Designing a nanobody against impA

An arginine sits on a strand of the bacterial protein impA, flanked by a histidine and a second arginine. With the nearby loops, it forms our target site. The structures and effects discussed here come from a structural model, so they are plausible predictions that no measurement has verified.

The target sequence: MNPPFDIPAVDTKPVSNMYSDKVPAGFPSPAADYAERPLDLNDYCIKKPAATFFVRAQGDSMRGVGIYDNDLLVVDRSLSAAHRRIVIAVVDGEFTVKRLDLSDPDRPVLRAENPEYQDIHLKDGNELQIFGVVRNVIHSTLDV

The starting nanobody: EVQLVESGGGLVQAGGSLRLSCVASGIPIEDLDLAWYRQPPGNERDWVATIDSVETDYADSVKGRFTVSRDNAKNTLYLQMNSLEPEDTATYYCWDPDRRIWGQGTLVTVSS

Predicted structure:
Amino acid sequence: MNPPFDIPAVDTKPVSNMYSDKVPAGFPSPAADYAERPLDLNDYCIKKPAATFFVRAQGDSMRGVGIYDNDLLVVDRSLSAAHRRIVIAVVDGEFTVKRLDLSDPDRPVLRAENPEYQDIHLKDGNELQIFGVVRNVIHSTLDV
Amino acid sequence: EVQLVESGGGLVQAGGSLRLSCVASGIPIEDLDLAWYRQPPGNERDWVATIDSVETDYADSVKGRFTVSRDNAKNTLYLQMNSLEPEDTATYYCWDPDRRIWGQGTLVTVSS
Repeated sequence: MNPPFDIPAVDTKPVSNMYSDKVPAGFPSPAADYAERPLDLNDYCIKKPAATFFVRAQGDSMRGVGIYDNDLLVVDRSLSAAHRRIVIAVVDGEFTVKRLDLSDPDRPVLRAENPEYQDIHLKDGNELQIFGVVRNVIHSTLDV
Repeated sequence: EVQLVESGGGLVQAGGSLRLSCVASGIPIEDLDLAWYRQPPGNERDWVATIDSVETDYADSVKGRFTVSRDNAKNTLYLQMNSLEPEDTATYYCWDPDRRIWGQGTLVTVSS
């Protein structure tokens, strides 16, 4: 084994900068401060690399929370599937993206965030597995 | 083995405040994801709040009035309840969703 070709994870690549001030989406306003600090988007999105996965969203069932068809989802399997989190669930062997409703933790419901879609009410005999929690959504604006 | 023990319940007049405690044993509290639930007399359990490594989240009915916090040195989760209303009367439970463990509960009674 030859370790000299190992690449350090951090020190060889510059990171992009994030400005300290917010940019208004509505009316323009003068920037109050040009201060900036480094931002590495991998550090922002990937908290536990061994537990982090990327999947594409399919369909429109989550449009109400800003998840669109073909968006890139950052999924973290180390996070607990808490009430109201957006999760990747496996129901009877099929993957789906839903909001987890644990108002009653004995009767979980997988909520769609689109009124044209039905929620999934789990019954005895259904197999539910939570694959992971959706931490971030990356939506491309260049193809819209 | 993880155990959760709630305390701090009692009788309080409307508009008053209480702080509930949930003491964890068996694992550091910073490594636990925990929730507060409550069960009003004669009703089903309601979700109140969740705290984990990412965020704290609250039911709409308590947002702005209730605050969850942790004291890692005491291995304790707190629920600070302000501006209490009679509708907040319930037995309050600490819940570990990963281990499916409930505490024993602590009764809060809010008189009008």

Numbering is sequential along each chain, with no antibody scheme, and our arginine is target R84. In the binder's CDR2 loop, D57 forms a salt bridge with it, while D52 pairs with target R85. Binder D33 and D98 reach target S80, and binder Y37, W95 and W102 gather around target P105. Each mutant changes the binder and is compared with the parent sequence, meaning the best design so far.

How does D52Y, which puts a tyrosine in place of the aspartate paired with target R85, compare with the parent sequence?

Prediction: It binds more weakly. The model cannot place this mutant reliably, so its contacts are unknown, but losing the charge pair is a likely cause.

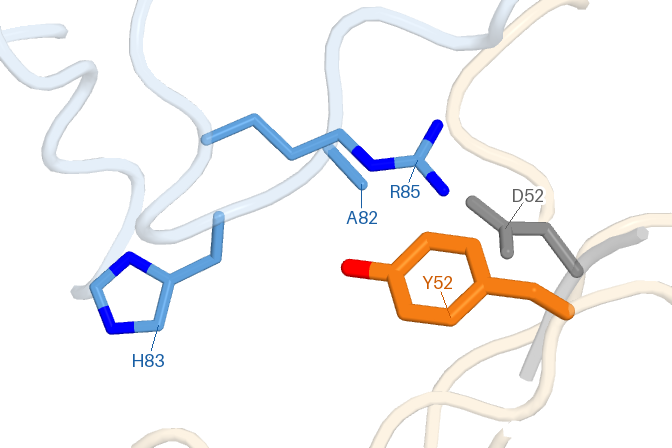
D52Y near target A82, H83 and R85, with the old side chain in gray, the new one in orange and target residues in blue. Here and below, any dashes link polar atoms that lie close in one sampled model; the text counts only contacts that most of the models share.

Should we avoid D57N, which turns the acid paired with target R84 into a neutral amide?

Prediction: Yes, binding drops. No dependable pose emerges. Since asparagine is nearly the same size as aspartate, the missing charge probably matters.

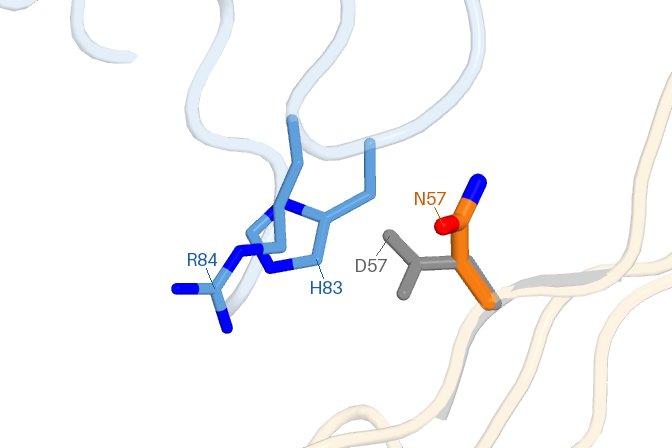
D57N with target H83 and R84.

In CDR3, binder D98 hydrogen-bonds to target S80. Would D98N make predicted binding weaker or stronger?

Prediction: Stronger, most likely. Asparagine keeps the hydrogen bond, which needs no charge, and a neutral amide may be easier to draw out of water. D98N joins the parent sequence.

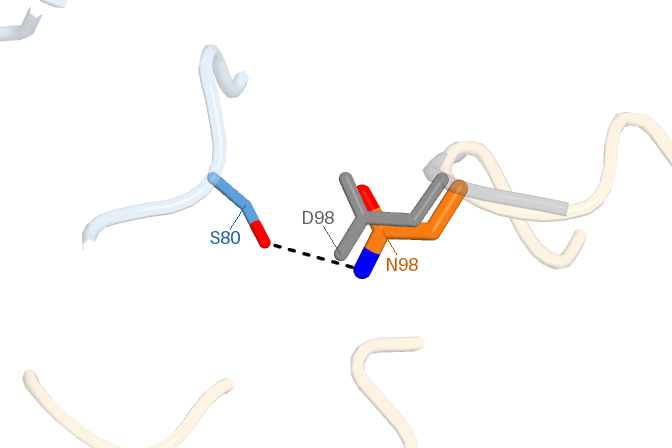
D98N with target S80.

Binder E55, in CDR2, only grazes target R85. How does E55W compare with the parent sequence?

Prediction: It binds less tightly. The tryptophan does rest against R85, but that contact may not repay the loss of a negative charge near two arginines.

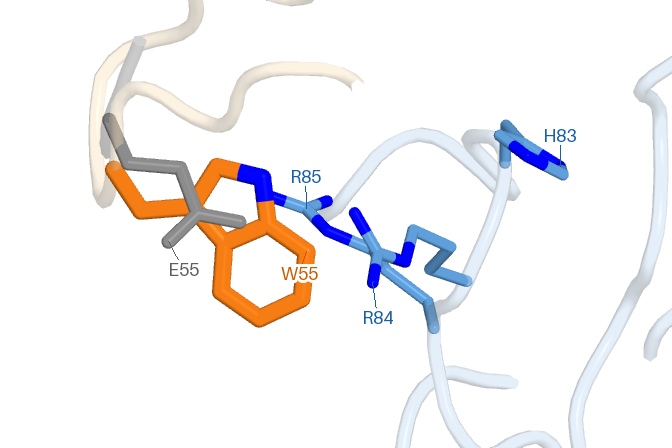
E55W beside target H83, R84 and R85.

Should we avoid N98F, which replaces the amide bonded to target S80 with a phenyl ring?

Prediction: Yes, binding drops sharply. The model finds no trustworthy arrangement for the pair. Phenylalanine cannot make that hydrogen bond, and it may also be too bulky here.

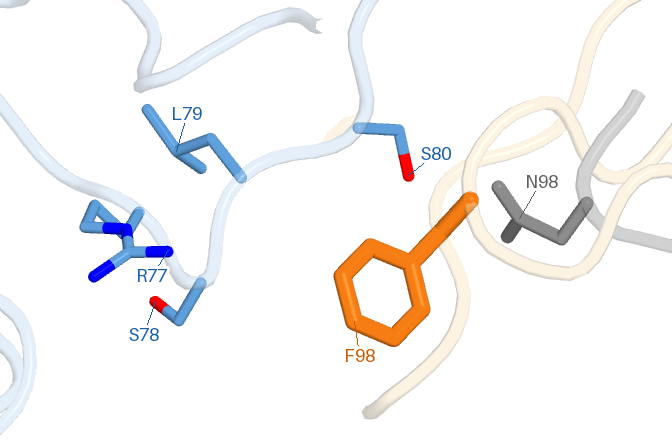
N98F with target R77, S78, L79 and S80.

Binder V54, in CDR2, now just brushes target L79 and R85. Would we expect V54Y to bind more weakly or more strongly?

Prediction: Probably neither; the two are roughly equal. Tyrosine lies against target L79 and R135, yet the added contact brings no clear gain. Valine stays.

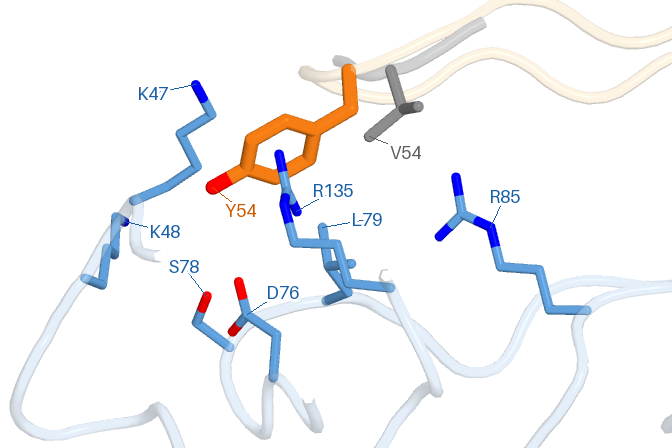
V54Y among target K47, K48, D76, S78, L79, R85 and R135.

In the parent sequence, Y58 of CDR2 makes only faint contact with target R84. How does Y58W compare?

Prediction: It binds more tightly. W58 makes a backbone hydrogen bond to R84, as the tyrosine does in the starting design. The larger ring may help indirectly, by settling the loop. Y58W is carried forward.

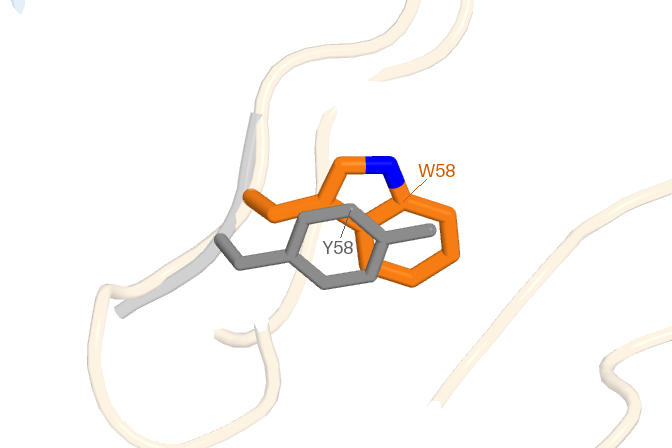
Y58W, with no target residue close enough to be drawn.

Should we avoid N98G, which removes the side chain that hydrogen-bonds to target S80?

Prediction: Yes, binding falls. Glycine hardly reaches S80, although binder D33 gains a bond to that serine's backbone and binder P97 moves against it. These contacts apparently cannot replace the amide.

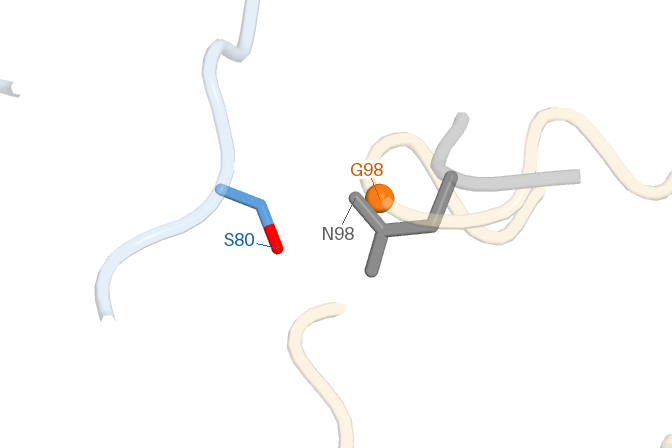
N98G with target S80.

Binder W95, in CDR3, rests on target P105. Would W95Y weaken or strengthen modelled binding?

Prediction: Probably neither. Tyrosine rests on the same proline, suggesting that either aromatic face can serve. The parent sequence keeps its tryptophan.

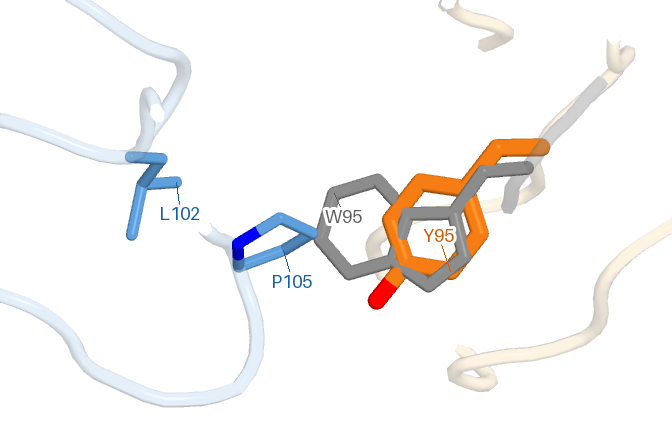
W95Y beside target L102 and P105.

How does D57Q, which trades the acid bridging to target R84 for a longer, neutral amide, compare with the parent sequence?

Prediction: It binds more weakly. Glutamine merely skims target A82, H83 and R85, and the salt bridge is gone. Polarity alone seems insufficient.

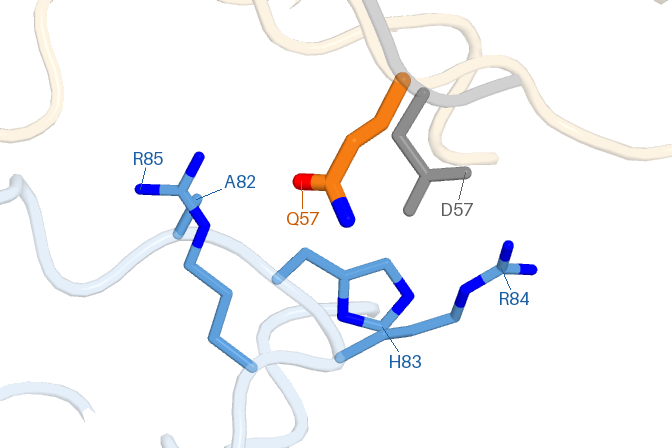
D57Q with target A82, H83, R84 and R85.

Should we avoid D52A, which trims the partner of target R85 to a methyl group?

Prediction: Yes, binding drops. Alanine scarcely meets R85. Since a small residue loses ground as tyrosine does, lost charge is a better common explanation than crowding.

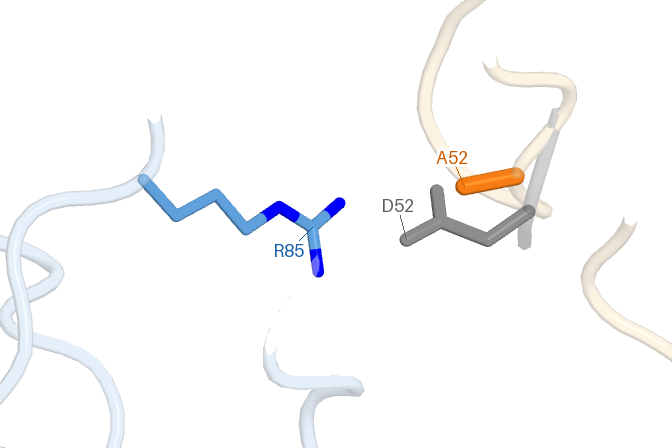
D52A with target R85.

Would D52G, which removes that same salt-bridging side chain altogether, make computed binding weaker or stronger?

Prediction: Much weaker, most likely. Glycine holds no lasting contact with the target, though binder N98 gains some packing against target S80. Extra flexibility in CDR2 may compound the loss of charge.

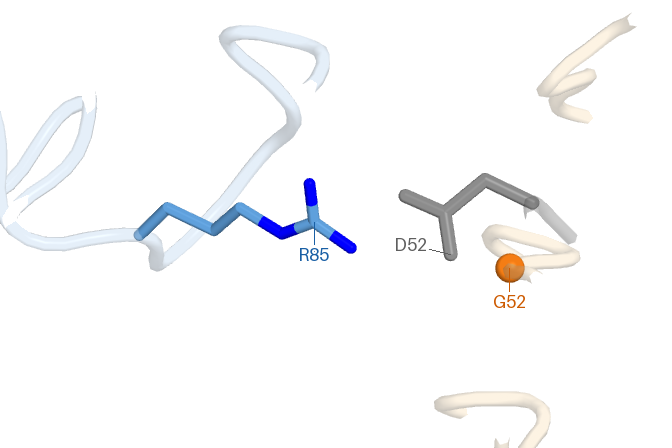
D52G with target R85.

In CDR1, binder D33 sits against target S80 and hydrogen-bonds to it. How does D33Y compare with the parent sequence?

Prediction: It binds less tightly. Tyrosine spreads over target S80, A81 and A82, and binder V54 settles on target L79, but binder positions 33 and 98 both lose their hydrogen bonds to S80. Those bonds appear to be worth more than the wider contact.

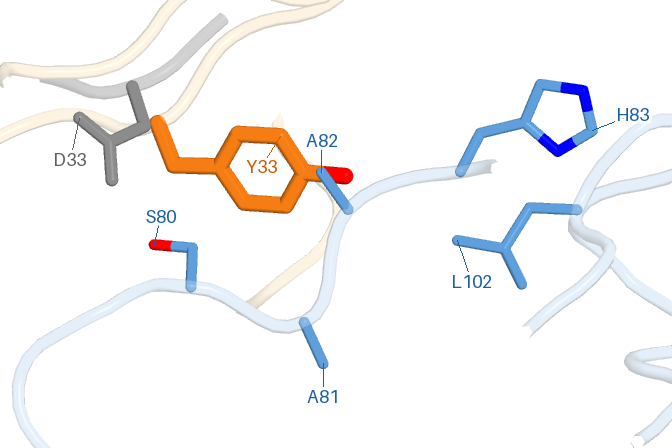
D33Y among target S80, A81, A82, H83 and L102.

Should we avoid D57S, which puts a small hydroxyl side chain in place of the acid paired with target R84?

Prediction: Yes, binding weakens. Serine makes no persistent contact with the target. Like asparagine and glutamine, it lacks the charge that R84 seems to call for.

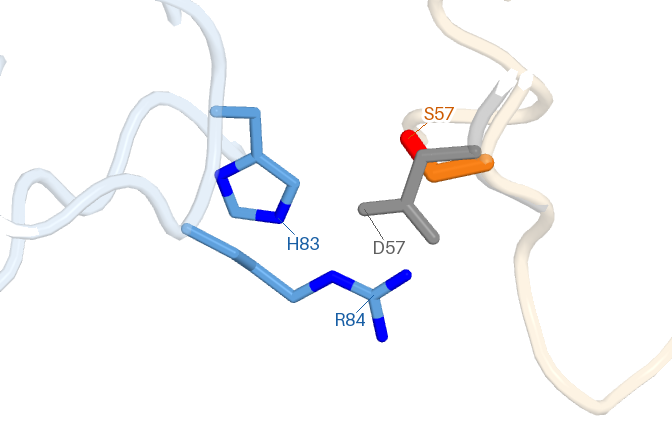
D57S with target H83 and R84.

Would D52H, offering target R85 an imidazole ring instead of its aspartate partner, be expected to bind more weakly or more strongly?

Prediction: Far more weakly, in all likelihood. The model settles on no reliable pose. Histidine is neutral or positive, so it presumably cannot stand in for an acid beside arginine.

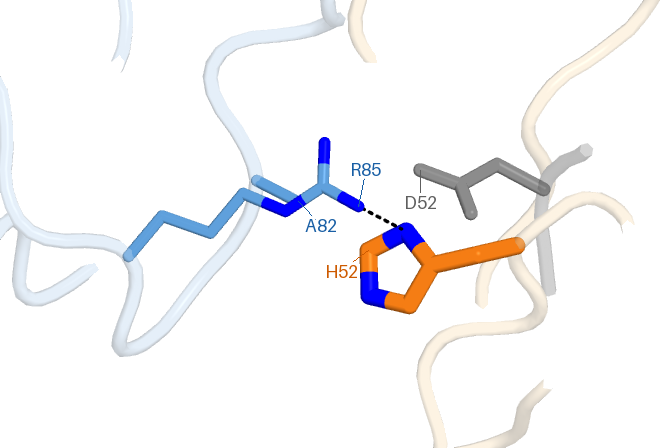
D52H near target A82 and R85.

Binder W58 has a backbone hydrogen bond to target R84. How does W58E compare with the parent sequence?

Prediction: It binds far more weakly. The backbone bond survives, and binder D60 even gains a salt bridge with R84, so the contacts do not explain the loss. Perhaps an aromatic ring here supports the nanobody's own structure.

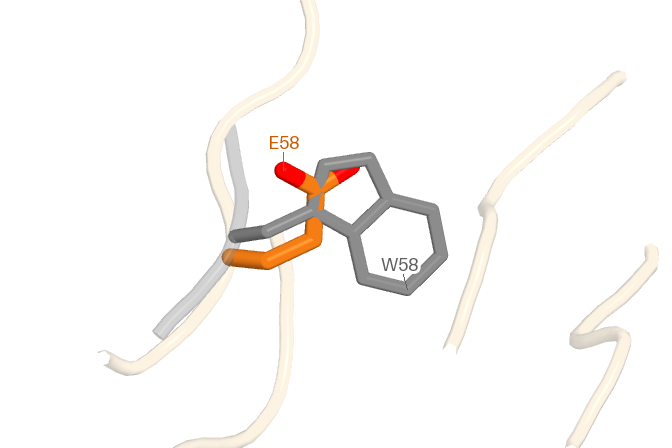
W58E, with no target residue near enough to be drawn.

Binder P97, in CDR3, has no consistent contact with the target. Should we avoid P97I?

Prediction: No, it boosts binding. Isoleucine nestles against target A82, whose methyl group suits a nonpolar partner. That contact probably helps, as may freeing the backbone from proline's ring. P97I is kept.

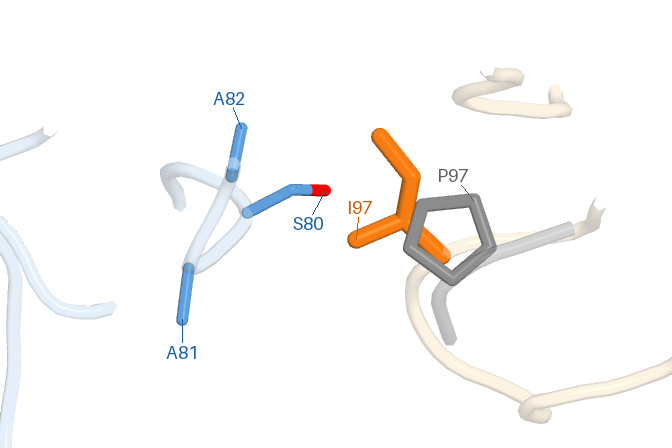
P97I with target S80, A81 and A82.

The best design overall is Y58W+P97I+D98N. It is predicted to bind far better than the starting nanobody, and its interface is modelled with confidence.

Its sequence: EVQLVESGGGLVQAGGSLRLSCVASGIPIEDLDLAWYRQPPGNERDWVATIDSVETDWADSVKGRFTVSRDNAKNTLYLQMNSLEPEDTATYYCWDINRRIWGQGTLVTVSS

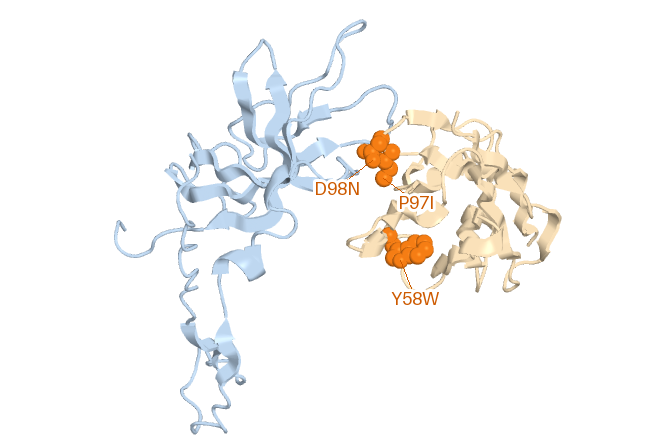
The whole final complex, with the target in pale blue, the binder in pale orange and the side chains that differ from the start as orange spheres.

What, then, does impA want from a binder? The predictions favor an aspartate for each of the adjacent arginines: binder D52 for target R85, and binder D57 for target R84. Every replacement tried at either position fares worse. At target S80 they favor compact hydrogen-bonding partners, binder D33 and N98, with the amide preferred to the acid at 98.

Around these polar contacts, the predictions favor isoleucine at binder 97 against target A82, tryptophan at binder 58, and either tryptophan or tyrosine at binder 95 against target P105. The binder's framework also takes part, though no mutant tests it: Y37 and W102 meet target P105, Y37 bonds to the backbone of target L102, W47 covers target H83 and R84, and E44 pairs with target R107 while lying near the like charge of target D104.

The predictions argue against giving up the CDR2 acids, including E55 for tryptophan, against rings at binder 33 or 98, against glycine at 52 or 98, and against glutamate at 58. Extra contact alone is a poor guide, as V54Y, E55W and D33Y show. In this model, the changes that help leave the two central salt bridges and the hydrogen bonds to target S80 in place.